Researcher: The target is a DUF4265 domain-containing protein from Massilia, possibly just one domain of it: MNYKKTVIDVCIREDAVAPVFENLPAFDLGNHTYELLASPGLALNLAKGDIIDITEPGKPAVIVRRGGNFCIQIYADDISDDDINALDHALSIQLHGSVDGRFGGSIAISIPASAGMDKVAELLDPFTARTGHPWYFCNIYKNFENFDDDTLLDWWR

The starting design is a 67-residue minibinder: SAREKFIEFLNEALDDGDKLIEEHKDDSKEEILEEAIKLISEYEEEGYPSSVITLLFYYLLDVILKQ

Modelled complex:
Amino acid sequence: MNYKKTVIDVCIREDAVAPVFENLPAFDLGNHTYELLASPGLALNLAKGDIIDITEPGKPAVIVRRGGNFCIQIYADDISDDDINALDHALSIQLHGSVDGRFGGSIAISIPASAGMDKVAELLDPFTARTGHPWYFCNIYKNFENFDDDTLLDWWR
Amino acid sequence: SAREKFIEFLNEALDDGDKLIEEHKDDSKEEILEEAIKLISEYEEEGYPSSVITLLFYYLLDVILKQ
Repeated sequence: MNYKKTVIDVCIREDAVAPVFENLPAFDLGNHTYELLASPGLALNLAKGDIIDITEPGKPAVIVRRGGNFCIQIYADDISDDDINALDHALSIQLHGSVDGRFGGSIAISIPASAGMDKVAELLDPFTARTGHPWYFCNIYKNFENFDDDTLLDWWR
Repeated sequence: SAREKFIEFLNEALDDGDKLIEEHKDDSKEEILEEAIKLISEYEEEGYPSSVITLLFYYLLDVILKQ
């Protein structure tokens, strides 16, 4: 069973002159479905391991099944490679997580949700204290595009 | 919040990109690309987040090349 690795375009903004996309590595599962191989740095409500449907490429992806990872995003241009590598190492050792990518000031992180939200905060809050850069859960909110609405989903419980 | 500011910067940049395309819709691809490079340079000089600048550039390239 060897699904083909590819890079897909995931819509992050569908209005105006043309839709805006983020490129993500994925397994092609057929029938316009894909398994994400990395958490996004810009797209919301998605994480590494999610099975998504992109029947309408210029529209937001539809989640077929969540893969069990939290997606965390950090928006900062000035994080050194050493700090990224240390963060990736700590994620790997403590929570079985990873830094999945950096695209010029946007850092994508995956953490198995079985770690629990408290453990994520225990690891990442010291990073914020040292660097001044806040971190954000990106796939736990029911109304993820409304940043004033912190109503939680429950898929990780 | 830092997230809200980042999204505001991103949307501002993409809206400026759309305005550039509309203002130059009768120009050649080469002329539009020259204006796009100028816009990118202005954002760099103003210190916008590099991911915003990179995404704006790739967005403009995609739109210009598909015309």

How does it sit?

Modeller: All structures and outcomes here are computed, not measured. The binder uses its first and third helices. On the first, Ala2, Arg3, Phe6 and Ile7 lie along a patch formed by the target's Leu42, Tyr75, Pro134, Tyr136 and Phe147, while Asp15 and Asp18 form salt bridges with the target's Arg13. On the third, Ser50 and Ser51 hydrogen-bond to the target's Asp77 and Gly104, and Leu55 and Tyr59 rest against its Val20.

Researcher: What does A2V/R3M do?

Modeller: It ranks far lower, so the starting design remains the working design. Originally the binder's Ala2 and Arg3 both touch the target's Tyr136 and hydrogen-bond to it through the backbone, and Arg3 also bonds to the backbone of its Phe137. The variant has no reliable placement. Methionine lacks arginine's polar tip and valine is bulkier than alanine, but either change could be responsible.

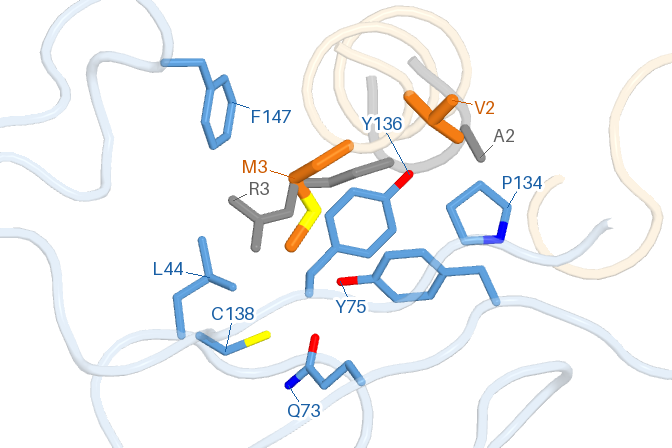
A2V/R3M near the target's Tyr75, Pro134, Tyr136 and Phe147, with old side chains gray, new ones orange and target residues blue. The close-ups each come from a single predicted structure, whose polar contacts are dashed; a bond that most other predictions lack is treated as absent in the text.

Researcher: And I7Y, on the first helix?

Modeller: This variant is predicted to bind far better and becomes the working design. The binder's Ile7 touches only the target's Phe147. Tyrosine keeps that contact, reaches the target's Leu44 and Tyr75, and hydrogen-bonds to its Gln73 and the backbone of its Leu42. The site appears to suit a long aromatic side chain with a polar tip, which can cover hydrophobic surface and satisfy polar groups together.

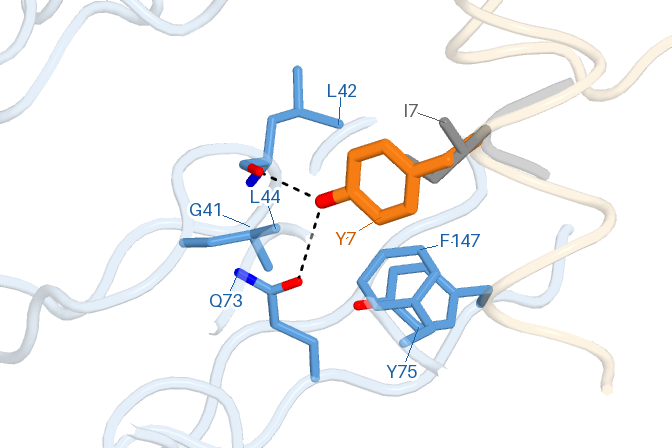
I7Y with the target's Leu42, Leu44, Gln73, Tyr75 and Phe147.

Researcher: How about D18N/L55T, one change on each contacting helix?

Modeller: It ranks about level, and neither change is kept. At binder position 18, asparagine trades the salt bridge with the target's Arg13 for a hydrogen bond to its Asp15. The smaller Thr55 only grazes the target's Val20, which leucine rests against. Either the old contacts matter little or gains and losses cancel.

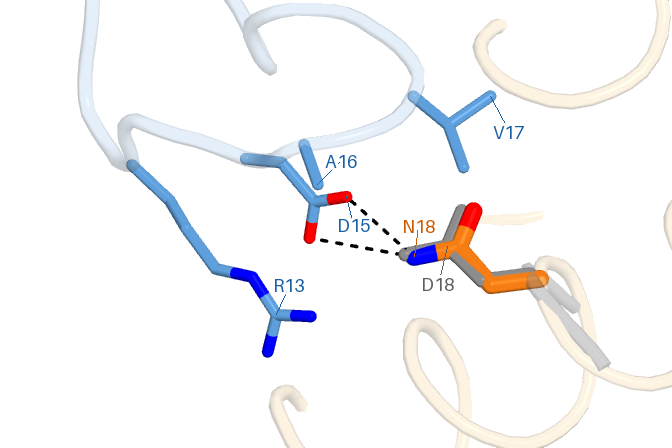
D18N beside the target's Arg13, Asp15 and Val17.

Researcher: What happens with V63M, on the third helix?

Modeller: It underperforms in silico and is dropped. The binder's Val63 touches the target's Val17, whereas methionine meets its Ala18, and the binder's Leu55 loses contact with the target's Val20. The longer side chain may unsettle the helix against this loop.

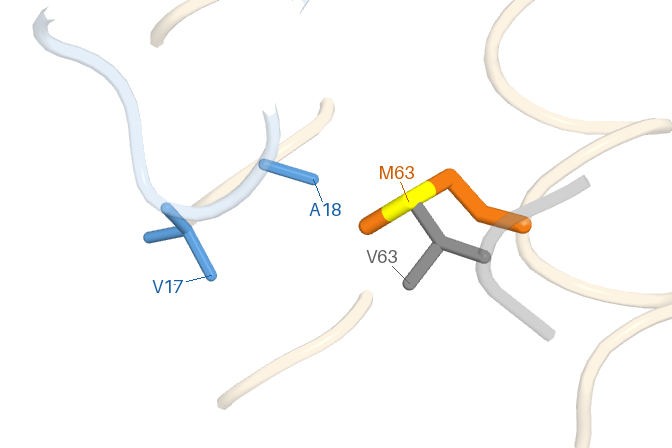
V63M next to the target's Val17 and Ala18.

Researcher: What about R3E?

Modeller: Predicted binding is far worse, so arginine stays. The binder's Arg3 lies against the target's Tyr75, Tyr136 and Phe147, but with glutamate no dependable pose emerges. A negative charge is plausibly unwelcome among these aromatic faces, particularly with the target's Asp148 in the neighbourhood.

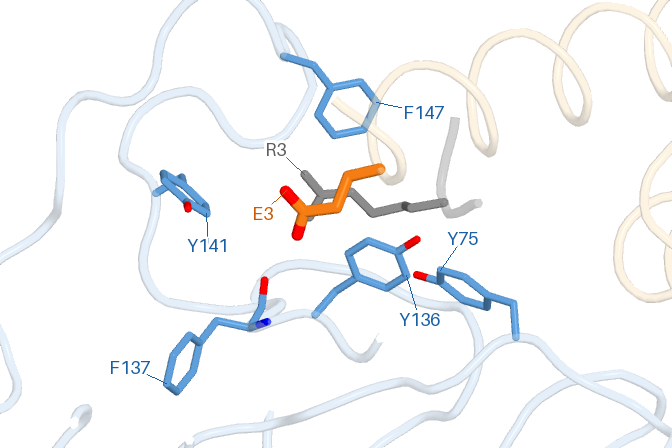
R3E among the target's Tyr75, Tyr136 and Phe147.

Researcher: How does L14F/L55I fare?

Modeller: It ranks lower and is set aside. The binder's Phe14 touches the target's Arg13 and Val20, as leucine does, while Ile55 leaves Val20 for the target's Leu42 and Gly105. The binder shifts, and despite some new contacts elsewhere, its Ala2 loses hold of the target's Pro134 and Tyr136. Reshaping these hydrophobic side chains may pull the start of the first helix away, though the two effects can't be separated.

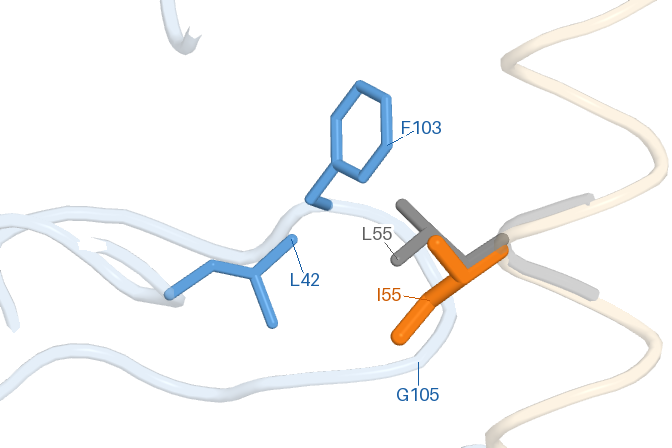
L55I with the target's Leu42, Phe103 and Gly105, the old binder overlaid on the new pose.

Researcher: And R3Q/L55T?

Modeller: The pair outperforms the working design in silico, and both changes are carried forward. The binder's Gln3 keeps arginine's aromatic neighbours and hydrogen-bonds to the target's Tyr75, although the backbone bond to its Tyr136 goes. Thr55 merely brushes the target's Val20, Leu42 and Phe103, and the binder's Ser51 gains a bond to the target's Ser106. A neutral amide seems to suit position 3, but neither change appears alone, so the credit stays shared.

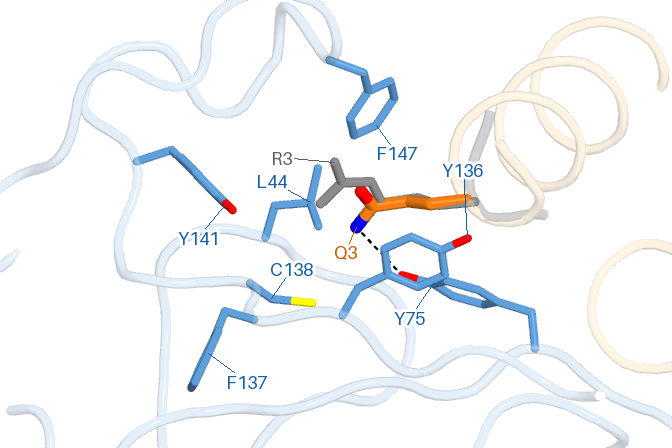
R3Q with the target's Tyr75, Tyr136 and Phe147.

Researcher: What comes of F6I/S50N?

Modeller: The variant is predicted to bind worse and isn't adopted. The binder's Phe6 spans the target's Leu42 and Tyr75, but isoleucine reaches only Tyr75. At position 50, asparagine keeps the backbone bond to the target's Asp77 but loses serine's bonds to Asp77 and the target's Gly105 backbone. The binder's Tyr7 also parts from the target's Gln73 and Tyr75, so some of the cost may be indirect.

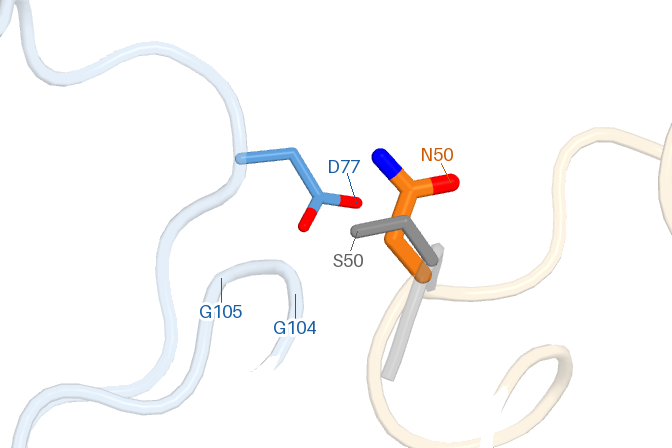
S50N beside the target's Asp77, Gly104 and Gly105.

Researcher: Next, A2P/Y7I?

Modeller: It ranks far lower, leaving the working design as it is. The binder's Pro2 still touches the target's Pro134 and Tyr136 but, having no amide hydrogen, loses the backbone bond to Tyr136. Ile7 retains only the target's Phe147, giving up tyrosine's hydrogen bonds and wider reach. Both losses probably contribute.

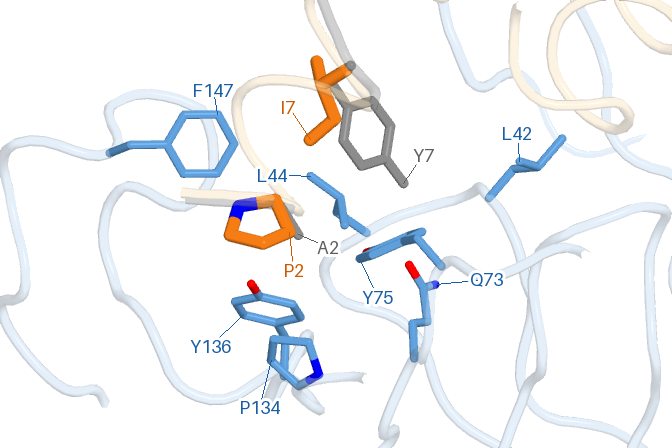
A2P/Y7I with the target's Leu42, Gln73, Tyr75, Pro134, Tyr136 and Phe147.

Researcher: And the combination Y7I/L14F?

Modeller: This one underperforms in silico and is discarded. Again the binder's Ile7 reaches only the target's Phe147, while Phe14 swaps the target's Arg13 for its Ile12. The pose moves, and the binder's Ala2 loses its backbone bond to the target's Tyr136. Both variants containing Phe14 shift this way, which hints that the ring is awkward, though removing Tyr7 could explain the drop by itself.

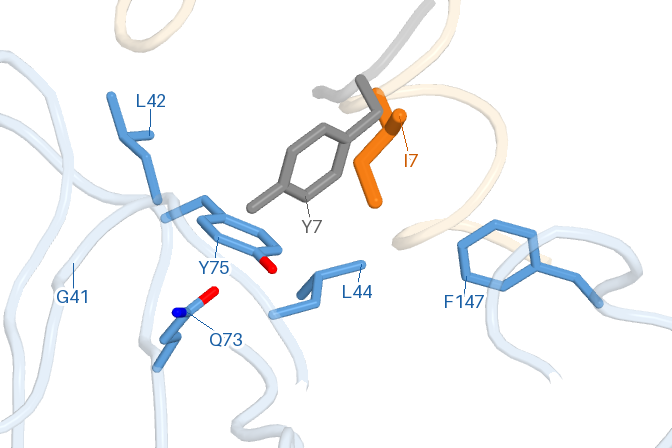
Y7I near the target's Leu42, Leu44, Gln73, Tyr75 and Phe147.

Researcher: What does Y7N/I21M give?

Modeller: It is predicted to bind far worse, and neither change survives. No trustworthy pose is found, so there are no new contacts to compare. Asparagine is polar but probably too short to replace the binder's Tyr7 between the target's Gln73 and Phe147. The binder's Ile21 normally touches the target's Val17, and replacing it may matter too.

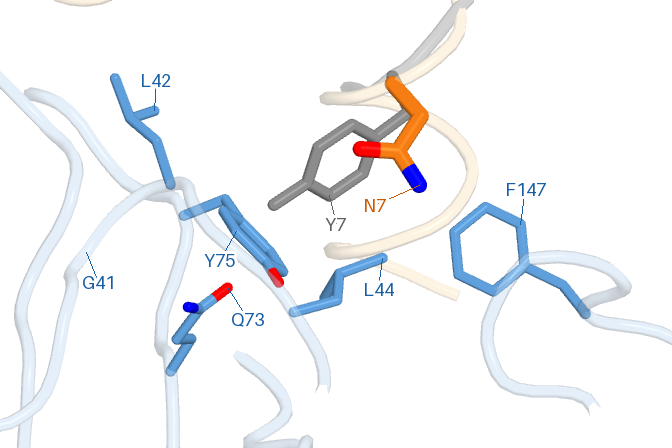
Y7N with the target's Leu42, Gln73, Tyr75 and Phe147, the variant overlaid on the earlier design's pose.

Researcher: Back on the third helix, how does Y59I do?

Modeller: It ranks lower, so tyrosine is retained. The binder's Tyr59 lies against the target's Ala18 and Val20 and hydrogen-bonds to the Ala18 backbone. Isoleucine can't make that bond and settles against the target's Val20, Leu42 and Phe103. The binder's Ser50 and Ser51 also lose bonds to the target's Asp77 and Ser106. Hydrophobic contact alone seems insufficient here.

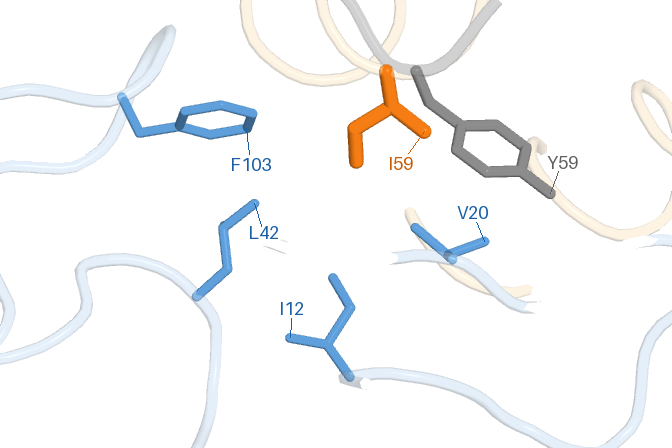
Y59I with the target's Val20, Leu42 and Phe103, the old binder overlaid on the new pose.

Researcher: What about S51A/Y59W?

Modeller: It is predicted to bind better and takes over as the working design. The binder's Trp59 extends across the target's Val17, Ala18 and Val20, with hydrogen bonding to the backbone at Ala18 and Pro19. Ala51 gives up serine's bond to the target's Ser106 but stays against its Phe103. A broader ring that still donates a hydrogen bond is a plausible explanation, although alanine's share is unknown.

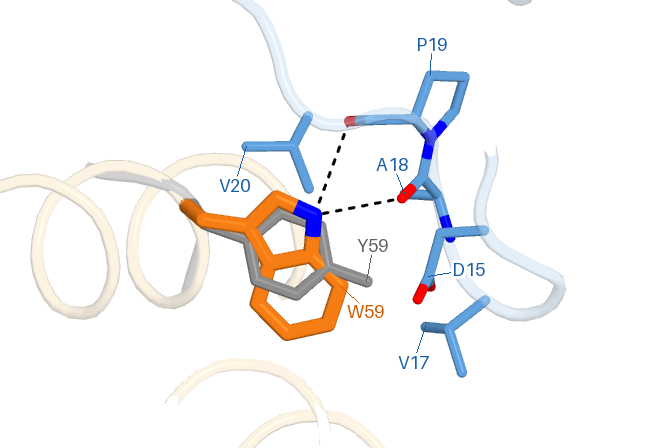
Y59W along the target's Val17, Ala18, Pro19 and Val20.

Researcher: And L14Y/A51V?

Modeller: The variant underperforms in silico and goes no further. The binder's Tyr14 has the same partners as leucine, the target's Arg13 and Val20. Val51 adds contacts with the target's Leu42 and Gly104, but the binder's Ser50 loses its backbone bond to the target's Asp77, and Ala2 leaves the target's Pro134. Extra bulk at either position may displace existing contacts, so touching more residues need not help.

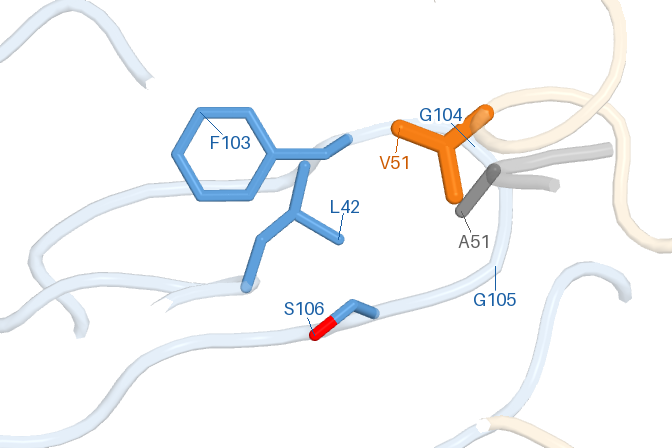
A51V among the target's Leu42, Phe103 and Gly104.

Researcher: What is the effect of E4K?

Modeller: The ranking is essentially unchanged, and glutamate stays. The binder's Glu4 sits near the like-charged Asp148 of the target. Lysine turns that into a salt bridge and keeps the contact with the target's Phe147. The contacts don't explain the lack of gain, though water may screen charges here.

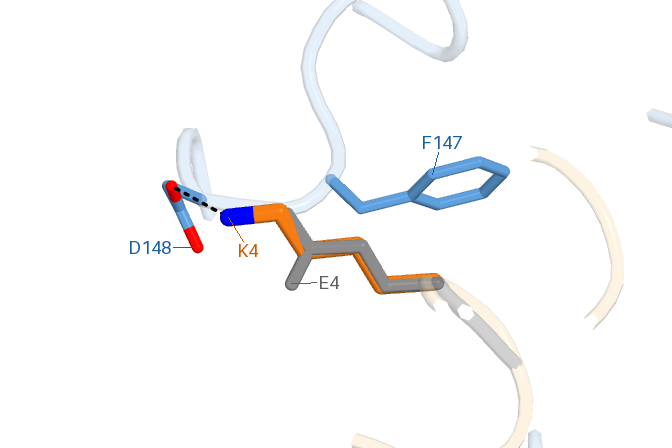
E4K beside the target's Phe147 and Asp148.

Researcher: And E4K/D18S together?

Modeller: Predicted binding is about the same, so neither is kept. The binder's Lys4 again pairs with the target's Asp148. Ser18 loses aspartate's contacts with the target's Arg13 and Val17, but replaces an unfavourable charge pairing with its Asp15 by a hydrogen bond. Since E4K alone makes little difference, position 18 looks tolerant too, perhaps because these effects offset each other.

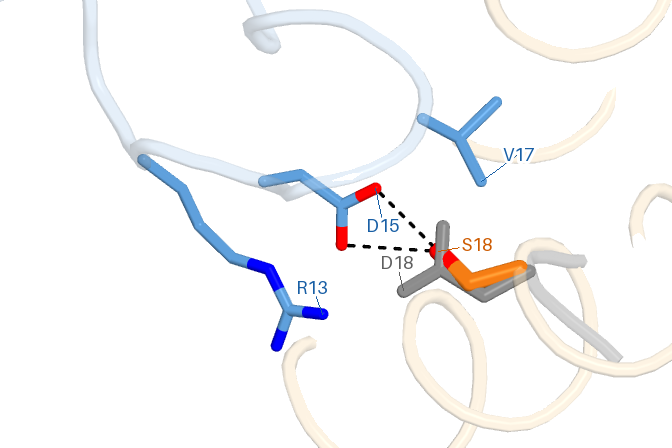
D18S near the target's Arg13, Asp15 and Val17.

Researcher: How about K19A/E46A?

Modeller: It ranks much the same, and the working design stands. Binder positions 19 and 46, on the first and second helices, make no lasting contact with the target before or after, which fits the outcome.

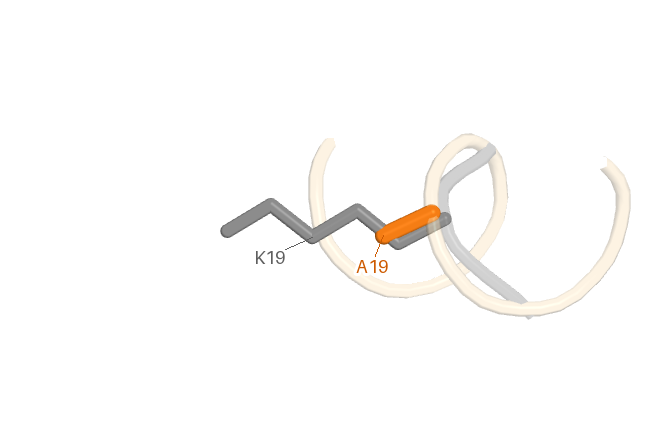
K19A, with no target residue close enough to be drawn.

Researcher: Which design is best overall?

Modeller: The one carrying R3Q/I7Y/S51A/L55T/Y59W, which ranks far higher than the start and has a confidently predicted interface. Its sequence is: SAQEKFYEFLNEALDDGDKLIEEHKDDSKEEILEEAIKLISEYEEEGYPSAVITTLFYWLLDVILKQ

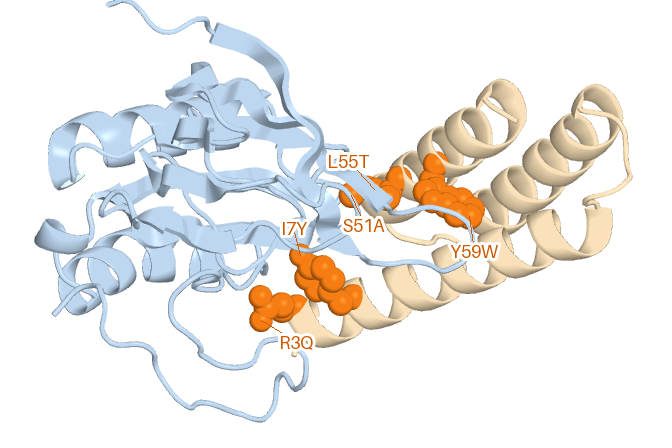
The whole final complex, with the target pale blue, the binder pale orange and side chains that differ from the start as orange spheres.

Researcher: So what does this target want from a binder?

Modeller: The predictions favor aromatic side chains that also hydrogen-bond, one on each contacting helix. The clearest case is the binder's Tyr7, against the target's Leu44, Tyr75 and Phe147, bonding to its Gln73 and Leu42 backbone. The other is position 59, where tryptophan or tyrosine meets the target's loop around Ala18. At binder position 3, they favor glutamine or arginine over glutamate.

With less certainty, because the changes come in pairs, they favor keeping the binder's Ala2, Phe6, Leu14 and Ser50, with small residues such as Ala51 and Thr55 on the third helix. Binder positions 4, 18, 19 and 46 look tolerant, and adding a salt bridge at position 4 brings no predicted gain. The changes to avoid are a negative charge at 3, shorter side chains at 7 or 59, methionine at 63 and, more tentatively, proline at 2 or extra bulk at 14 and 51.